Scientist: The starting design is a 77-residue minibinder against a DUF1059 domain-containing protein from a Solirubrobacterales bacterium.

Target: MATTVFDCAKVPEEKNCSVKIVGERRDVLKAAHDHLVSTHGLQAGSELKKKVTQAVDEHQSQKYGLWYN

Starting design: GEYTIVIIRRGSRLYIIVEDKNEPVIFSVSKNTLTADKDSELFLEDGELRARRGGRPLPPLPEEVAKIIIKLVKEFQ

Co-folded model of the target and the binder:
């Protein structure tokens, strides 16, 4: 199962942030964007969305996909 | 510390798992109530996200983590 992982430390402005967000791609991209705006004061919008996309990786993981079956 | 926030959708339910390095705490979001595992509760108090386990307060989640959870819960209403 494909799982998207956002790593805030991969955003160049936020190397000291150790937050990670994991889940379905749509949820992760939205939560990460909102986190960067609300916690780190970055400018909301399409440029930030591109930075979020560059800070995510796709993984095949069973760890969270079998929870609550 | 380091925090990983895991967002899991199952039907009409949203599960939010907050992992620090050692011990996950699992929250279930249904309607307007967050439920941590069977002995834990998550709630807003004076605008801050707080947790209890077995009636005892747990240390508060870091503000950056709490903000993410609050927004996820609000958007799933």
């Amino acid at each position: 199962m494909a799982t998207t992982v956002f790593d805030c430390a991969k955003v160049p402005e936020e190397k000291n942030c150790s937050v990670k967000i994991v889940g379905e791609r749509r949820d992760v991209l939205k939560a990460a964007h909102d986190h960067l705006v609300s916690t780190h004061g970055l400018q909301a919008g399409s440029e930030l969305k591109k930075k979020v996309t560059q800070a995510v990786d796709e993984h095949q993981s069973q760890k969270y996909g079998l929870w609550y079956n | 510390g380091e925090y990983t926030i895991v967002i899991i959708r199952r039907g009409s339910r949203l599960y939010i798992i907050v992992e620090d390095k050692n011990e996950p705490v699992i929250f279930s979001v249904s309607k307007n109530t967050l439920t941590a595992d069977k002995d834990s509760e998550l709630f807003l108090e004076d605008g801050e996200l707080r947790a209890r386990r077995g009636g005892r307060p747990l240390p508060p989640l870091p503000e950056e983590v709490a903000k993410i959870i609050i927004k996820l819960v609000k958007e799933f209403q």

How does it sit?

Colleague: All structures and binding effects here are a prediction model's estimates, presumably reasonable but unmeasured. The binder's first strand pairs with the target's backbone at K20 and V22, and its sheet meets target Y64, W67 and Y68. Its helix lies against a target helix. Binder R9, K71 and E75 form salt bridges with target D27, D34 and K30, respectively.

Scientist: What does E2H+E64Q+I68H+E75I do?

Colleague: Binder E2, E64 and I68 rest against target S18, T39 and H35, respectively, while E75 pairs with target K30. Computed binding goes down sharply, and no reliable pose emerges. Losing both a hydrophobic contact and a salt bridge may unseat the helix.

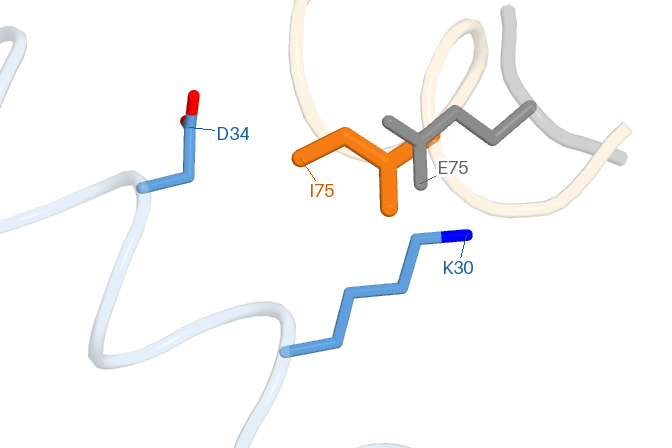
E75I is shown near target K30 and D34, with the old side chain gray, the new one orange and target residues blue. These views use one predicted model apiece and draw its polar contacts as dashes; the text goes by what most predictions agree on, which may be fewer bonds.

Scientist: And E2T+D39G?

Colleague: Binder E2 leans on target S18; D39, in the fifth strand, has no stable target contact. This outperforms the start in silico and becomes the working design. T2 only grazes S18, but binder Y3 and R10 gain hydrogen bonds to the backbones of target S18 and Y68, respectively. The first strand may settle better, though neither replacement can take sole credit.

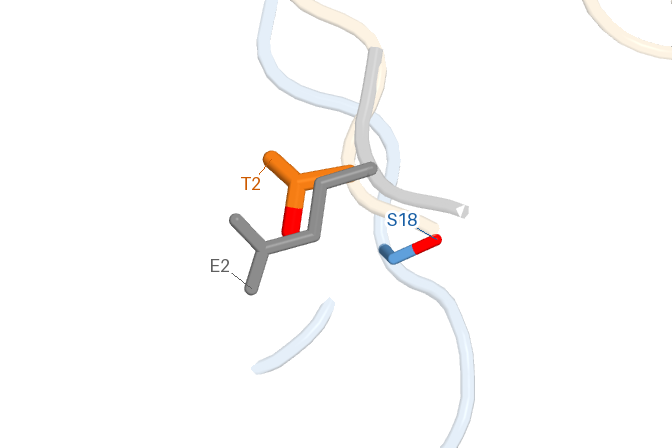
E2T is shown beside target S18.

Scientist: What about I8R+K71N?

Colleague: Binder I8, in the first strand, touches target Y64 and Y68, and K71 pairs with target D34. The design underperforms in silico. R8 keeps only Y68, while N71 skims target D34 and S38. The missing salt bridge is a plausible cost.

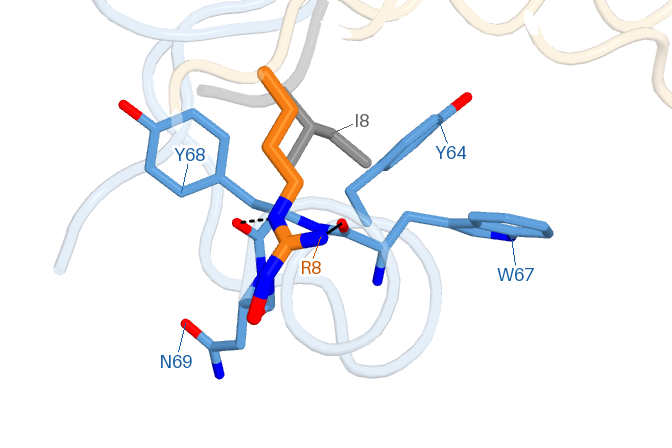
I8R is shown with target Y64, W67, Y68 and N69.

Scientist: How does S30E+K67S fare?

Colleague: Binder S30, in a loop, has no consistent target partner, and helix residue K67 now just brushes target S38 and T39. Computed binding goes down steeply. The new side chains have essentially the same contacts, leaving the drop unexplained.

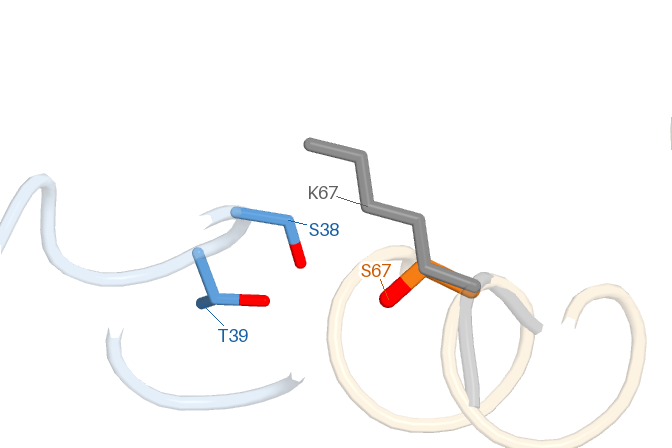
K67S is shown near target S38 and T39.

Scientist: What happens with R10W+Y15F+K67R+E75V?

Colleague: Binder R10 hydrogen-bonds to the target backbone at G65 and Y68, and Y15 touches that same tyrosine. Binder K67 brushes the target helix, where E75 pairs with target K30. This underperforms badly in silico, with no dependable pose. Valine cannot keep the salt bridge, and tryptophan probably cannot reproduce arginine's hydrogen bonds.

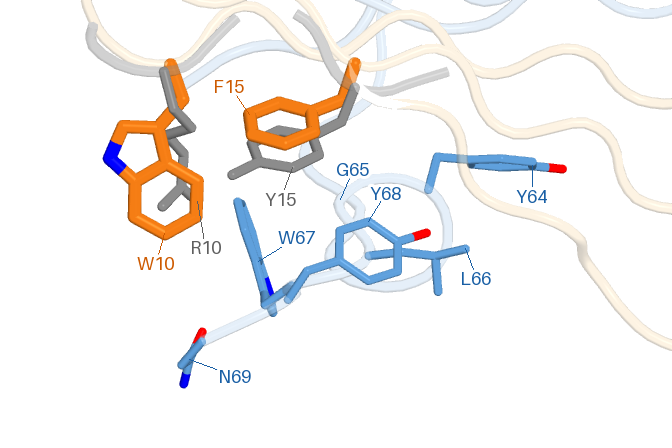
R10W and Y15F are shown with target Y64 through N69.

Scientist: And I26P+K71N?

Colleague: Binder I26, in the third strand, lies against target Y68, and K71 bridges to target D34. Computed binding goes far down. P26 meets target W67 instead and binder I68 gains target I21, but N71 hardly reaches D34. Proline, lacking a backbone NH, may disturb the sheet on top of the lost charge pair.

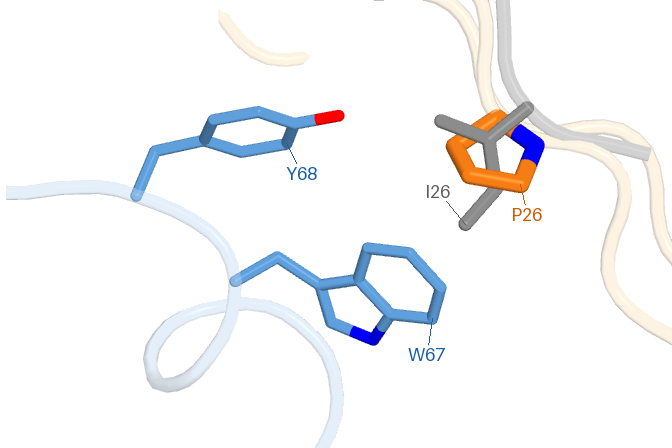
I26P is shown beside target W67 and Y68.

Scientist: What comes of I7M+I8Y+I26M+K71L?

Colleague: Binder I7 nestles against target I21 and D27 and pairs with the backbone of target V22. Binder I8 and I26 meet the target's aromatic patch, and K71 its D34. The design underperforms heavily in silico and cannot be placed reliably. Reshaped side chains might spoil the sheet's fit, and leucine offers D34 no charge.

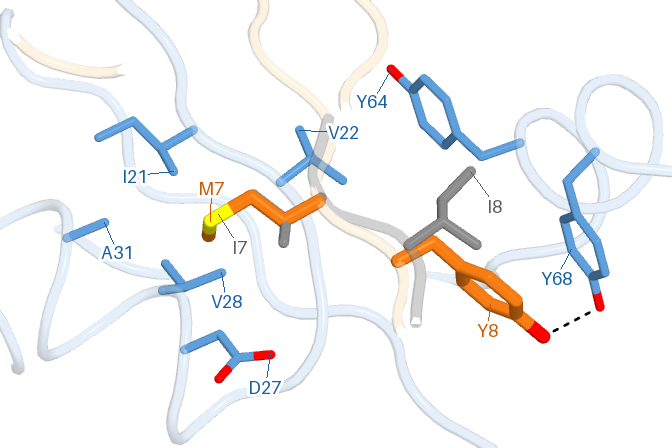
I7M and I8Y are shown with target residues including I21, V22, D27, Y64 and Y68.

Scientist: How about G1S+I8R+S12K+P60V?

Colleague: Binder G1 makes a backbone hydrogen bond to target S18, and I8 touches target Y64 and Y68. Binder loop residues S12 and P60 lack lasting target contacts. Computed binding goes up, making this the working design. S1 keeps the bond, R8 keeps Y68, and binder E19 trades its salt bridge with target K63 for contact with target W67. These contacts don't clearly explain the gain, and since I8R also appears in a losing design, its own effect is uncertain.

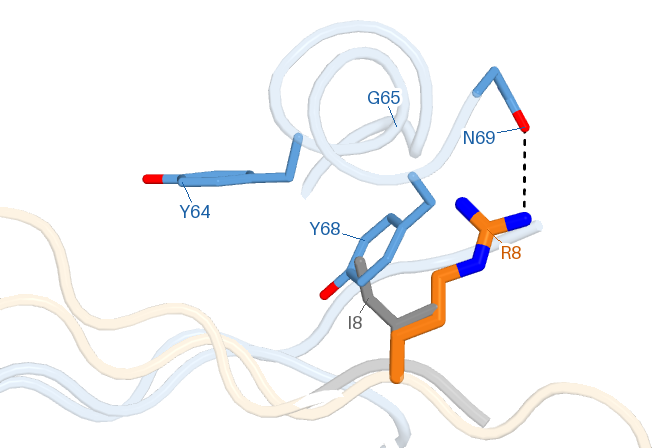
I8R is shown with target Y64, G65, Y68 and N69.

Scientist: What does Y3R+I7F+R9Q+E19I do?

Colleague: Binder Y3 and I7 pair with the target's backbone, R9 bridges to target D27, and E19 touches target W67. In silico it underperforms by a wide margin, leaving no trustworthy pose. Phenylalanine may crowd target I21, while glutamine removes the charge facing D27.

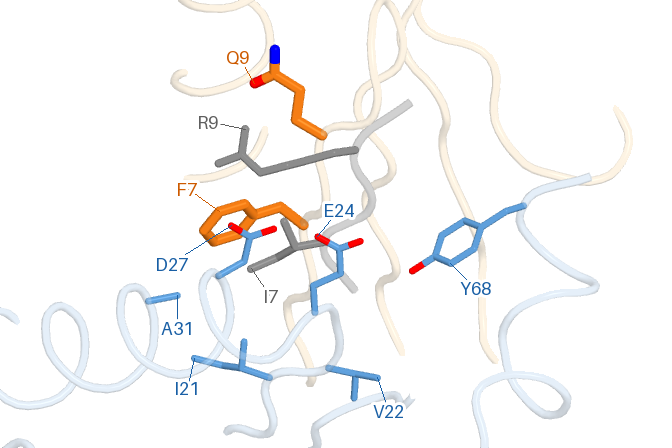
I7F and R9Q are shown with target residues including I21, V22 and D27.

Scientist: And P59M+K71N?

Colleague: Binder P59 sits in a loop without a regular target contact, while K71 pairs with target D34. Computed binding goes down sharply. M59 finds no partner either, and N71 merely grazes target D34 and S38. The lost bridge is again suspect, though removing proline could also loosen the loop.

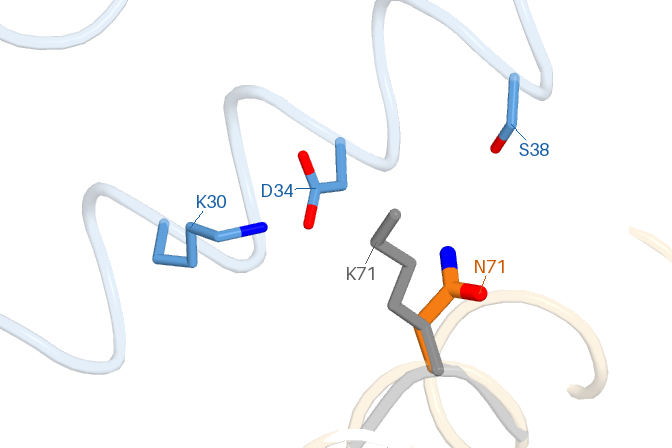
K71N is shown near target K30, D34 and S38.

Scientist: What about S1N+Y3F+R8K+E19N?

Colleague: Binder S1 and Y3 bond through their backbones to target S18, Y3 also to target K20. Binder R8 and E19 touch target Y68 and W67, respectively. This underperforms in silico. The backbone bonds survive, but K8 and N19 lose their hold on the aromatic patch, which may account for the decline.

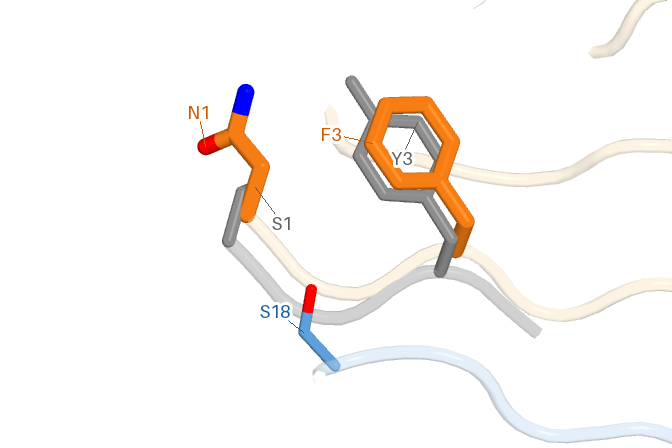
Y3F and S1N are shown beside target S18.

Scientist: How does I17V+S40Y compare?

Colleague: Binder I17, in the second strand, rests on target Y68; S40, in the fifth, has no settled target contact. Computed binding goes down. V17 only brushes target W67, binder E19 loses that tryptophan, and Y40 adds no contact. Valine may be too short to cover this patch.

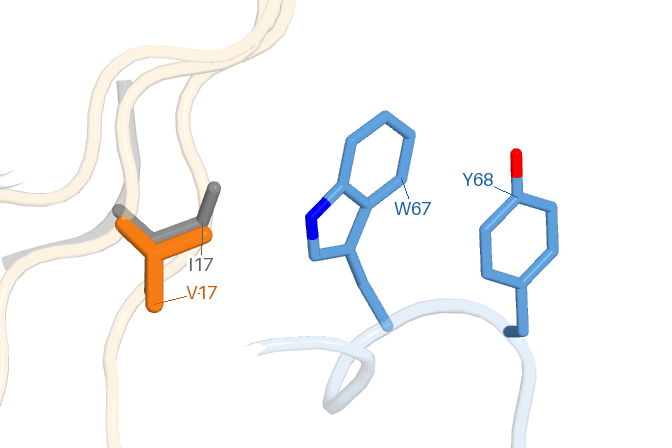
I17V is shown with target W67 and Y68.

Scientist: And T2K+V6T+S40R+K71N?

Colleague: Binder T2 grazes target S18, V6 touches target V22, S40 has no target partner, and K71 bridges to target D34. The design underperforms in silico. K2 rests on S18 and T6 keeps V22, but N71 drops the bridge. Binder T4, R8 and R9 also lose packing against target K20, Y68 and D27, suggesting a looser first strand.

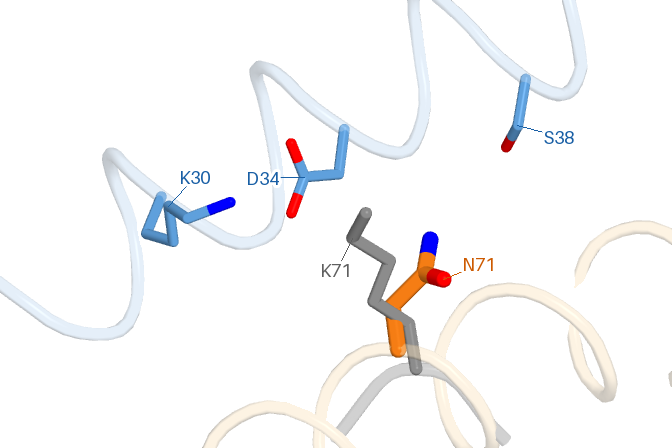
K71N is shown alongside target K30, D34 and S38.

Scientist: What happens with P24Y+K67T+I68M+K71Y?

Colleague: Binder loop residue P24 touches target W67. On the binder's helix, K67 skims target S38 and T39, I68 meets target H35, and K71 pairs with target D34. Computed binding goes down a long way. M68 adds target I21, and Y71 touches D34 without a salt bridge. Binder T2 gains a hydrogen bond to target S18 as Y3 loses its own, and binder R9 and E19 lose packing. Added bulk apparently cannot offset those losses.

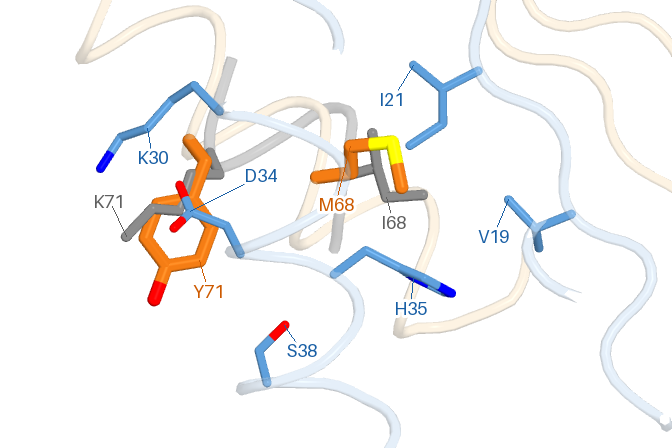
I68M and K71Y are shown with target residues including I21, D34 and H35.

Scientist: How about K67S+E75T?

Colleague: Binder K67 lightly touches target S38 and T39, while E75 pairs with target K30 near the like-charged target D34. This underperforms greatly in silico. T75 has no stable target contact, although binder R8 gains a hydrogen bond to target Y68's backbone. The lost salt bridge may matter, as may K67S, present in an earlier steep drop.

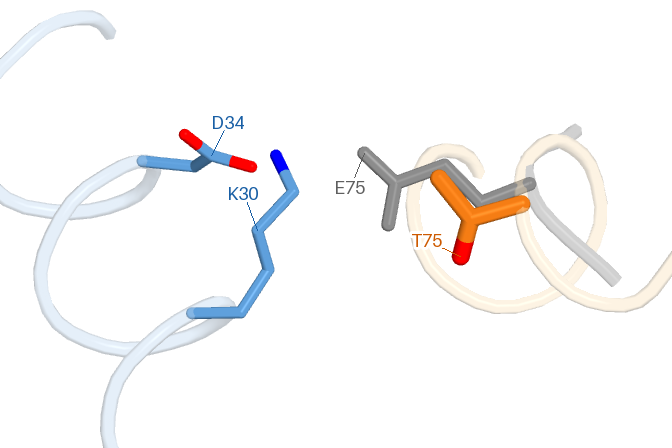
E75T is shown near target K30 and D34.

Scientist: And K71N+E75T?

Colleague: Binder K71 and E75 bridge to target D34 and K30, each also lying near a like charge. Computed binding goes down. N71 and T75 scarcely reach those partners, so removing the repulsion seemingly fails to repay the lost attraction. The contacts don't explain why this drop is milder than with P59M+K71N or K67S+E75T.

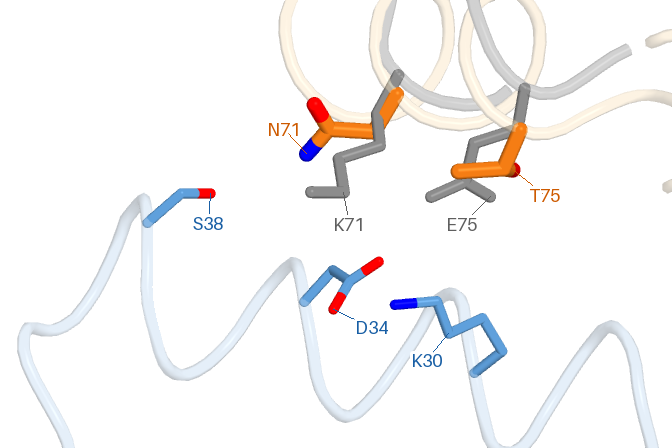
K71N and E75T are shown with target K30, D34 and S38.

Scientist: Which design is best overall?

Colleague: The working design carrying G1S+E2T+I8R+S12K+D39G+P60V. It far outperforms the start in silico, and its interface is confidently predicted.

Final design: STYTIVIRRRGKRLYIIVEDKNEPVIFSVSKNTLTADKGSELFLEDGELRARRGGRPLPVLPEEVAKIIIKLVKEFQ

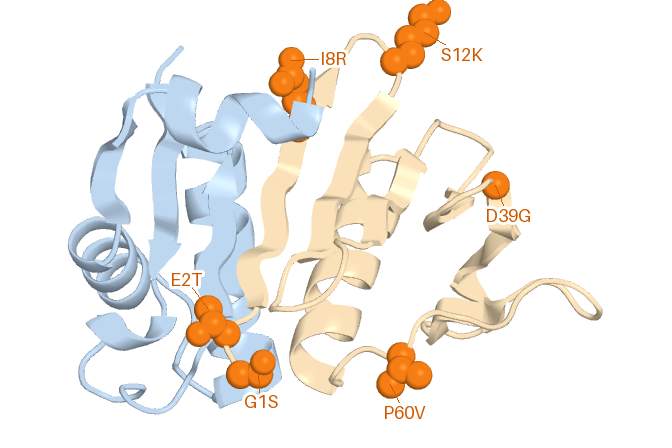
The final complex is shown with the target pale blue, the binder pale orange and side chains differing from the start as orange spheres.

Scientist: So what does this target want from a binder?

Colleague: The predictions favor a strand whose backbone, at binder positions 3, 5 and 7, pairs with target S18, K20 and V22. Branched hydrophobic side chains at binder V6 and I7 cover target V22 and I21, and a positive R9 faces target D27. Target Y68 takes packing from binder R8 and I17 and a hydrogen bond from R10, while binder E19 and P24 meet target W67.

On the binder's helix, they favor hydrophobic I68 against target H35, positive K71 opposite target D34, and negative E75 opposite target K30. Every design replacing binder K67 also loses, despite its faint contacts.

No replacement appears alone, so the cautions are inferences: avoid neutralizing those salt bridges, enlarging binder I7, shortening I17, or putting proline into the sheet.